# Side-chain swaps in a nanobody against a Thermomonosporaceae DUF4352 protein

The starting design was a 122-residue nanobody (VHH) directed at a DUF4352 domain-containing protein from Thermomonosporaceae.

Target: MRLSTRLATTAAALLLAAGALTGCSPLGGESSSAGARSGGSAGEAVAEGEPGFDNTGEPVTKGTFDSPIAPGAKVDIAIMGLKVRGRLATLLTQFTPRIPPGGEDNPNPYELNGRNGLGTSLIDPVNLKRYVVVKDSGGKELETHDIFTHIANNQTGNFSYTFAAPPENVKAVDVQIGSWPTFRNIPVER

Starting design: QVQLVESGGALVQPGGSLRLSCAASGFTVSSYSMRWYRQAPGKEREWVATISSGSDFRAYEDSVKGRFTISRDDARNTVYLQMNSLKPEDTAVYYCAKVNWTPGGFLTSMSWGQGTQVTVSS

Residues are numbered sequentially along each chain, without an antibody numbering scheme. However plausible, all structures and binding effects described here were computed and not measured.

The nanobody used its framework as well as its loops. Framework Y37, R45 and W112 lay against target E58, and W47 against target V60 and P187. In CDR1, R35 formed a salt bridge with target E189, while CDR2 hydrogen-bonded to the target's C-terminal backbone. In CDR3, W101 rested on target strand residues G81, K83 and L92. Each mutant was made from, and compared with, the best design so far, called the working design.

## F27S and S111M

Neither F27 in CDR1 nor S111 in CDR3 had a lasting target contact. Predicted affinity was essentially unchanged, and neither swap was kept. S27 hydrogen-bonded to target E50 and M111 met target G52 and F53, but these added contacts brought no evident benefit.

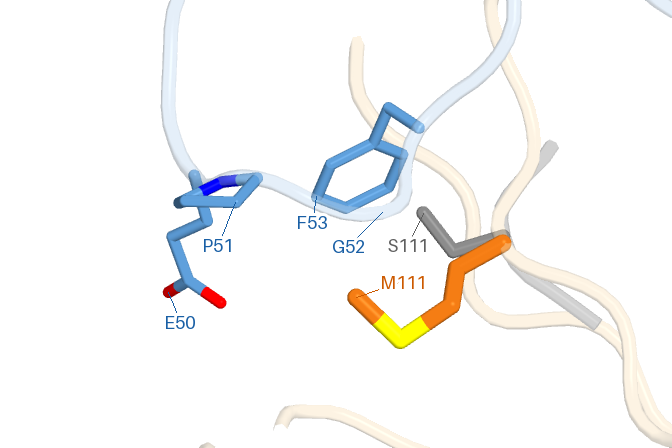
S111M near target E50, P51, G52 and F53, with the old side chain gray, the new one orange and the target blue. Throughout, dashed lines are the polar contacts of just the one model drawn; only those that persist from model to model count as bonds in the text.

## F57D and T108F

F57 in CDR2 lay against target E168, N169, K171 and R190; T108 in CDR3 touched target L92 and shared a backbone hydrogen bond with G57. Predicted binding was much stronger, and this mutant became the working design. In a shifted pose, D57 formed salt bridges with target K171 and R190, and F108 covered target G57, M80 and L92. Charge pairing and hydrophobic burial may both have contributed.

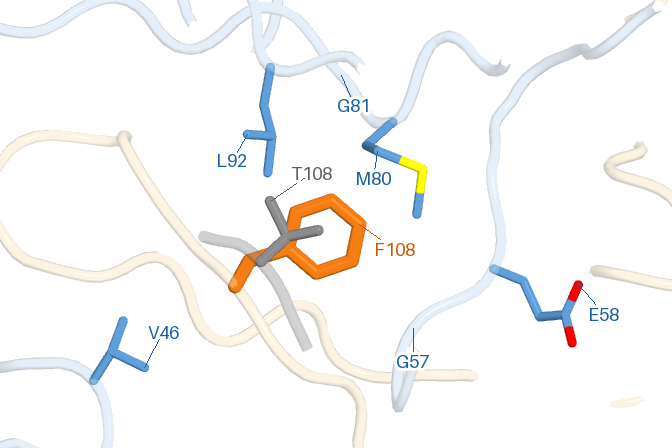
T108F among target G57, E58, M80 and L92.

## P103I and F108H

In CDR3, the P103 backbone hydrogen-bonded to target R85, and F108 occupied the target's M80/L92 patch. Predicted affinity fell, so both swaps were dropped. The pose moved, leaving I103 only grazing target R85. H108 bonded to the target M80 backbone but lost L92, suggesting that a polar ring suited this patch less.

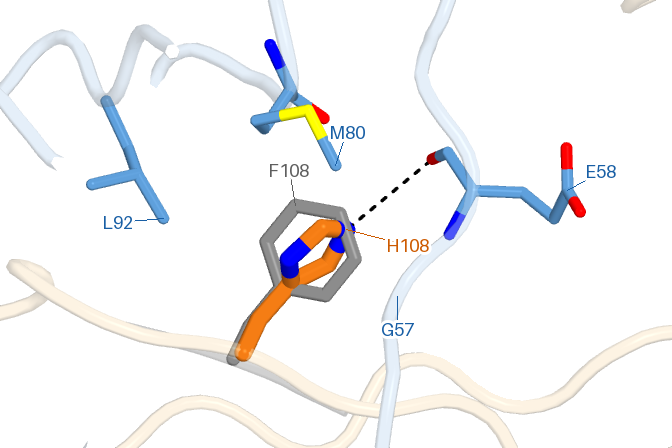
F108H beside target G57, E58, M80 and L92.

## T50K and F108Y

T50 in CDR2 sat against target P187 and E189, and binder F108 against target G57, M80 and L92. The mutant was a far poorer predicted binder and was set aside. It had no reliable pose, so crowding by lysine or burial of the tyrosine hydroxyl remained conjecture.

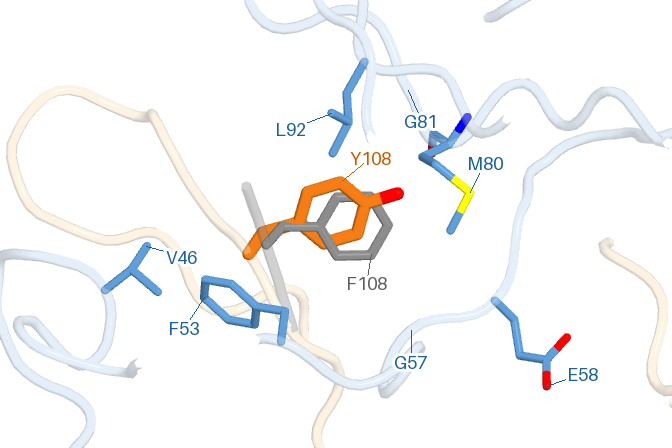
F108Y, overlaid on the earlier pose, near target G57, M80 and L92.

## R35F and V99N

Binder R35 paired with target E189 and hydrogen-bonded to the backbone of target E58 and M80; V99 in CDR3 only brushed E189. The swaps were predicted to destabilize the complex severely and were rejected. The binder could not be placed with confidence, plausibly because phenylalanine can supply none of arginine's polar links.

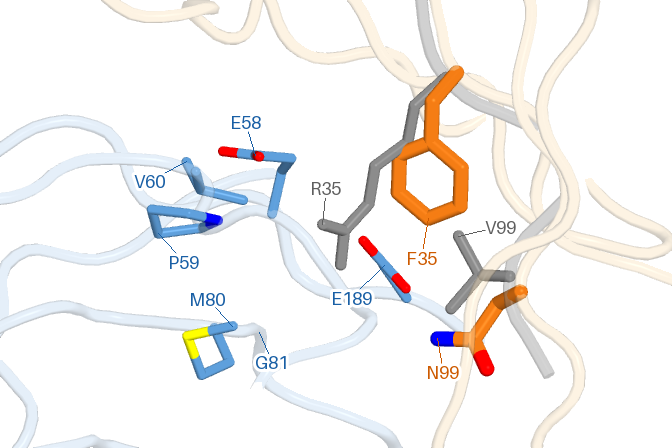
R35F and V99N, overlaid on the earlier pose, near target E58, M80 and E189.

## W101Y and G105T

Binder W101 covered target G81, K83 and L92 and hydrogen-bonded to E189, while G105 in CDR3 skimmed target R85, T90 and L92. Predicted affinity decreased sharply, and the working design stood. In an altered pose, Y101 retained only target K83 and E189, and T105 had no steady partner. The smaller ring probably covered the strands less well, although losing glycine may also have strained the loop.

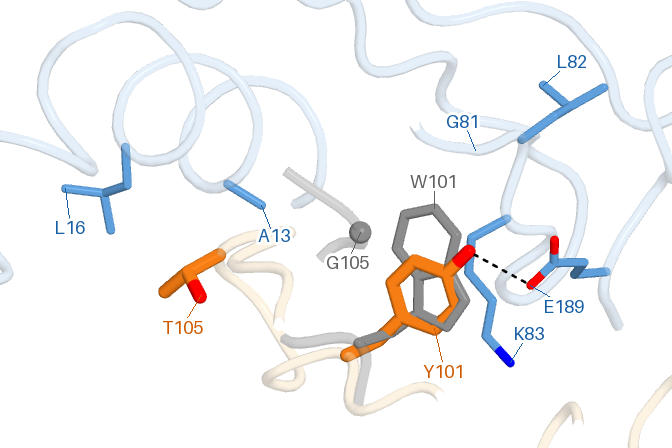
W101Y and G105T with target G81, L82, K83 and E189.

## W101Q and L107F

These CDR3 swaps replaced the same tryptophan and L107, which leaned on target F53. Predicted binding was much weaker, and neither was retained. The binder shifted, with Q101 touching only target K83 and F107 meeting target G52. Loss of the broad aromatic surface was a likely contributor.

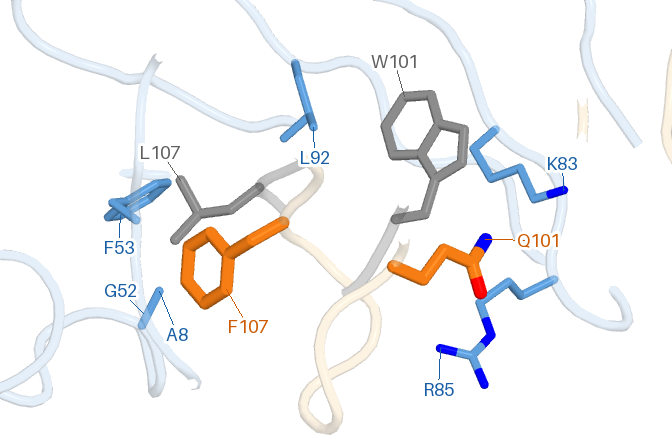
L107F and W101Q with target G52, F53, K83 and L92.

## D57N and F108L

Binder D57 formed salt bridges with target K171 and R190, and F108 contacted target G57, M80 and L92. Predicted affinity rose, and both swaps were carried forward. N57 stayed against target K171 and bonded to the V188 backbone; L108 kept target M80 and L92 and added a hydrogen bond from its backbone to N55. Apparently neither the charge at 57 nor the ring at 108 was essential.

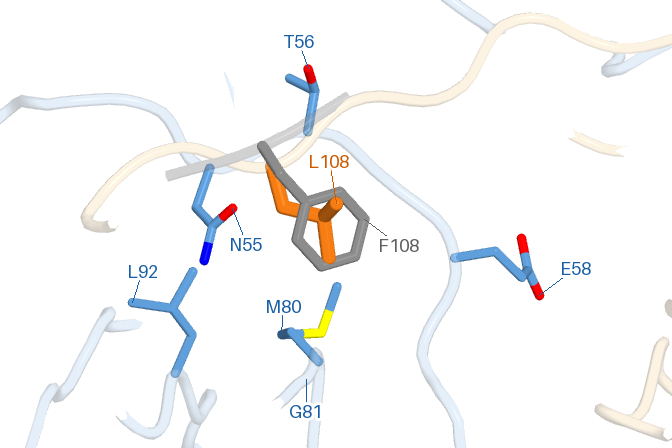
F108L near target N55, T56, M80 and L92.

## W101F and G105K

Binder W101 still spanned the target strands and bonded to E189, with binder G105 lightly touching target R85, T90 and L92. This mutant was a much poorer predicted binder and was discarded. In the shifted pose, F101 kept target K83 and L92 but lost G81 and E189, K105 found no stable contact, and the loop's backbone bonds to target R85 disappeared. Both the indole NH and glycine's flexibility may have mattered.

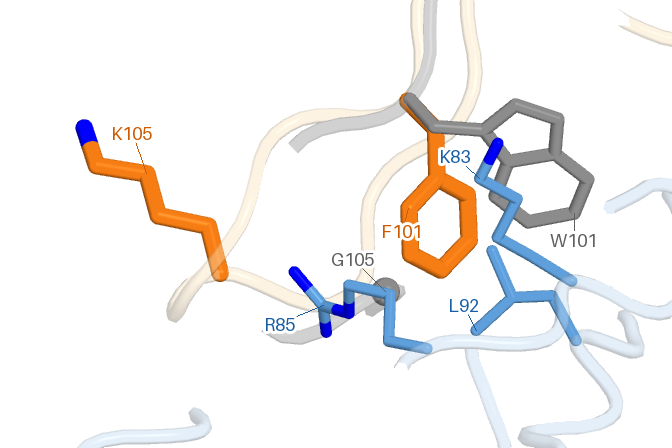
W101F and G105K with target K83, R85 and L92.

## P103R and M110I

In CDR3, P103 bonded through its backbone to target R85, and M110 lay on target G57 and E58. Predicted affinity fell steeply, and the swaps were not kept. No dependable pose emerged, so contacts could not explain the result.

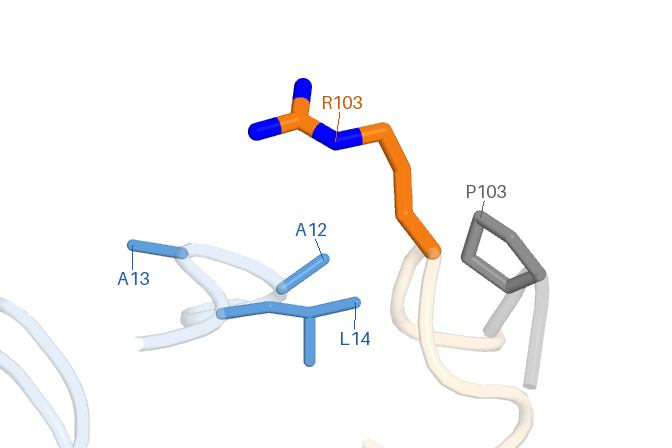
P103R, overlaid on the earlier pose, near target A12, A13 and L14.

## S52F and N57S

In CDR2, S52 hydrogen-bonded to the backbone of target V188 and R190, while N57 bonded to V188 and touched K171. The pair was predicted to destabilize the complex greatly and was dropped. The pose was uncertain, but phenylalanine lacks serine's hydroxyl and may have been too bulky so near the target backbone.

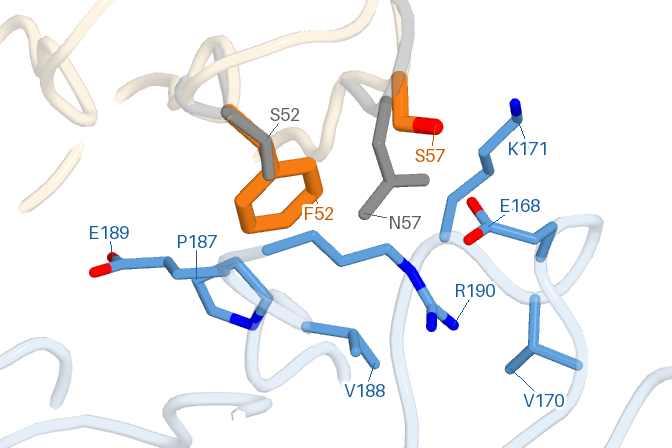
S52F and N57S, overlaid on the earlier pose, near target K171, V188 and R190.

## T102G and L107G

In CDR3, T102 had no persistent contact at this stage, and L107 rested on target F53. The mutant was a better predicted binder and became the working design. The G102 backbone bonded to target R85 in place of binder P103 and G104, while G107 only grazed target F53, N55 and L92. The glycines may have let the loop settle with less strain.

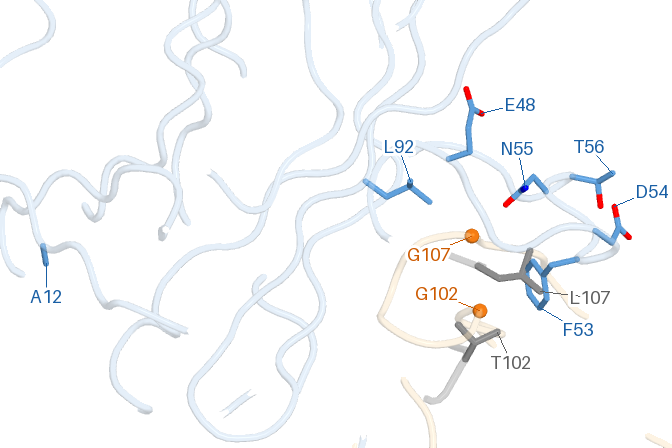
L107G and T102G with target F53, D54, N55 and L92.

## N57E and W101N

Binder N57 contacted target K171 and V188; W101 covered target G81, L82, K83 and L92 and bonded to E189. Predicted binding was far weaker, leaving the working design unchanged. No trustworthy pose was obtained, though the outcome matched those of the other mutants lacking this tryptophan.

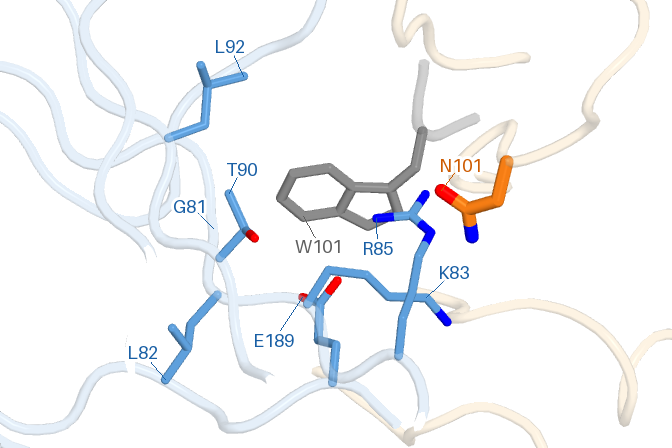
W101N, overlaid on the earlier pose, near target G81, K83, L92 and E189.

## S33Y and R35S

Both CDR1 residues met target E189, S33 by packing and R35 by a salt bridge; R35 also held the backbone of target E58 and M80. Predicted affinity decreased greatly, and the mutant was rejected. Its placement was unresolved. Losing the arginine network was again a likely cause, with crowding by tyrosine also possible.

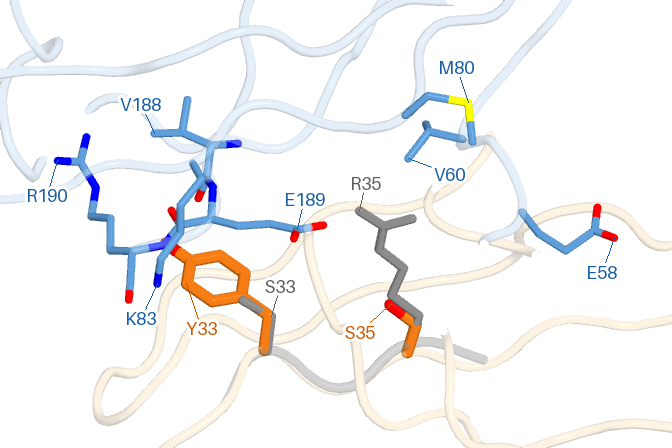
S33Y and R35S, overlaid on the earlier pose, near target E58, M80 and E189.

## S52I and L108Q

Binder S52 bonded to target V188 and R190. Binder L108 touched target G57 and M80, its backbone bonding to N55, T56 and G57. The swaps were predicted to destabilize the complex strongly and were not adopted. I52 still touched target E189 and R190 but lost serine's hydrogen bonds, while Q108 bonded to the target M80 backbone. Each swap arguably mismatched the polarity of its site.

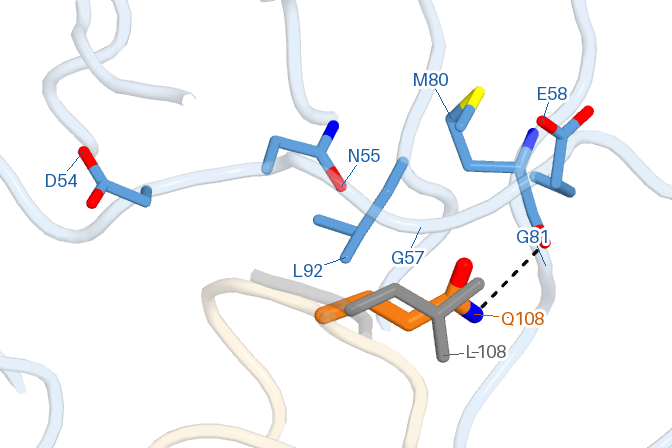
L108Q beside target N55, G57, M80 and L92.

## N57F and P103L

Binder N57 touched target K171 and bonded to V188, whereas P103 now only brushed target E50 and F53. Predicted binding was weaker, and both swaps were dropped. F57 lay against target K171 and P187, L103 made no lasting contact, and binder S52 lost its bond to target R190. Added packing apparently did not repay the lost CDR2 hydrogen bonds.

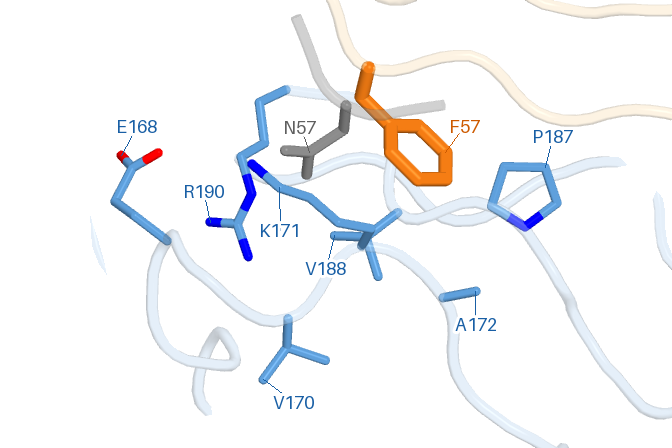
N57F among target K171, P187, V188 and R190.

## S52Y and G54D

In CDR2, S52 held the backbone of target V188 and R190, while G54 had no steady contact. The mutant was a far poorer predicted binder and was set aside. Y52 bonded to the backbone of target K171 and V188, but binder N57 lost its V188 bond, and D54 found no partner. The large ring may have disrupted a fit suited to serine, or aspartate may have strained the turn.

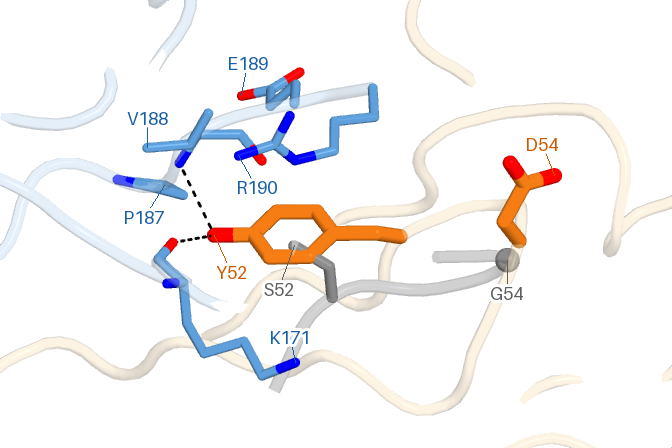
S52Y and G54D with target K171, P187, V188, E189 and R190.

## R58T and L108F

R58 in CDR2 scarcely reached target K171; binder L108 lay on target G57 and M80 and bonded along N55 to G57. Predicted affinity increased, and both swaps were kept. T58 remained peripheral, whereas F108 added target L92 and made backbone bonds to D54 and N55. Binder V2 and Y32 also gained contacts. The ring may have suited the glycine-rich loop, although neither swap was tested alone.

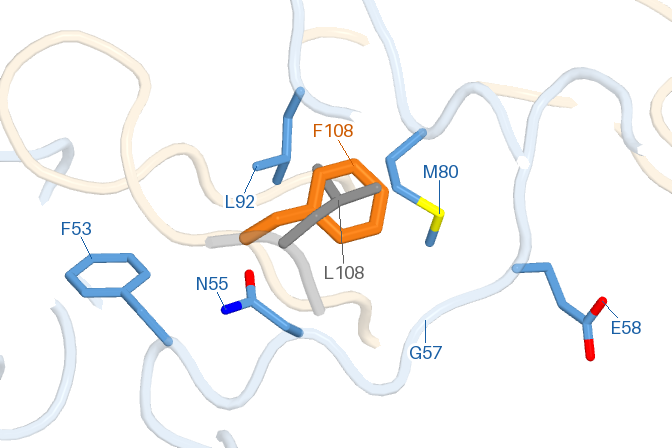
L108F near target N55, G57, M80 and L92.

## The design carrying F57N, R58T, T102G, L107G and T108F

This last working design was the best overall, with much stronger predicted binding than the start and a confidently modelled interface.

Final design: QVQLVESGGALVQPGGSLRLSCAASGFTVSSYSMRWYRQAPGKEREWVATISSGSDNTAYEDSVKGRFTISRDDARNTVYLQMNSLKPEDTAVYYCAKVNWGPGGFGFSMSWGQGTQVTVSS

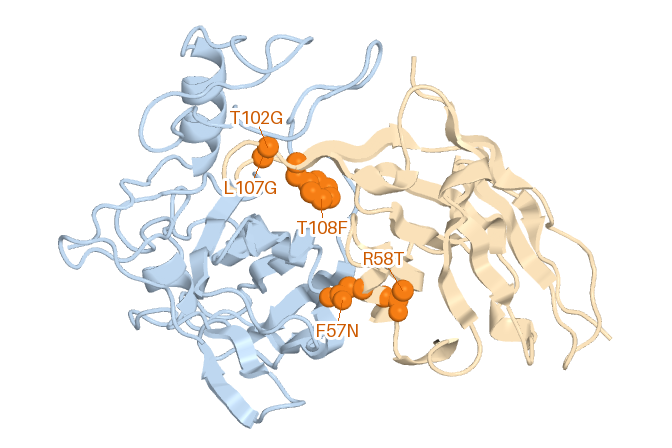
The whole final complex, with the target pale blue, the binder pale orange and side chains that differ from the start as orange spheres.

## What the target wants from a binder

Because swaps came in pairs, preferences at single positions are inferences. The predictions favored three binder anchors: arginine at 35 for target E189 and the M80 backbone, a small hydrogen-bonding serine at 52 for the target's C-terminal backbone, and tryptophan at 101 across target G81, K83 and L92. Every mutant replacing one of these was a far poorer predicted binder. Framework contacts with target E58, V60 and P187 persisted but were not varied.

At binder 108, the predictions favored hydrophobic phenylalanine or leucine against target M80 and L92. At 57 they favored compact, polar asparagine or aspartate near target K171, and at 102 and 107 a pair of glycines. They argued against polar side chains at 108, bulk at 52 and phenylalanine at 57, and more tentatively against lysine at 50 or replacing P103 or G105.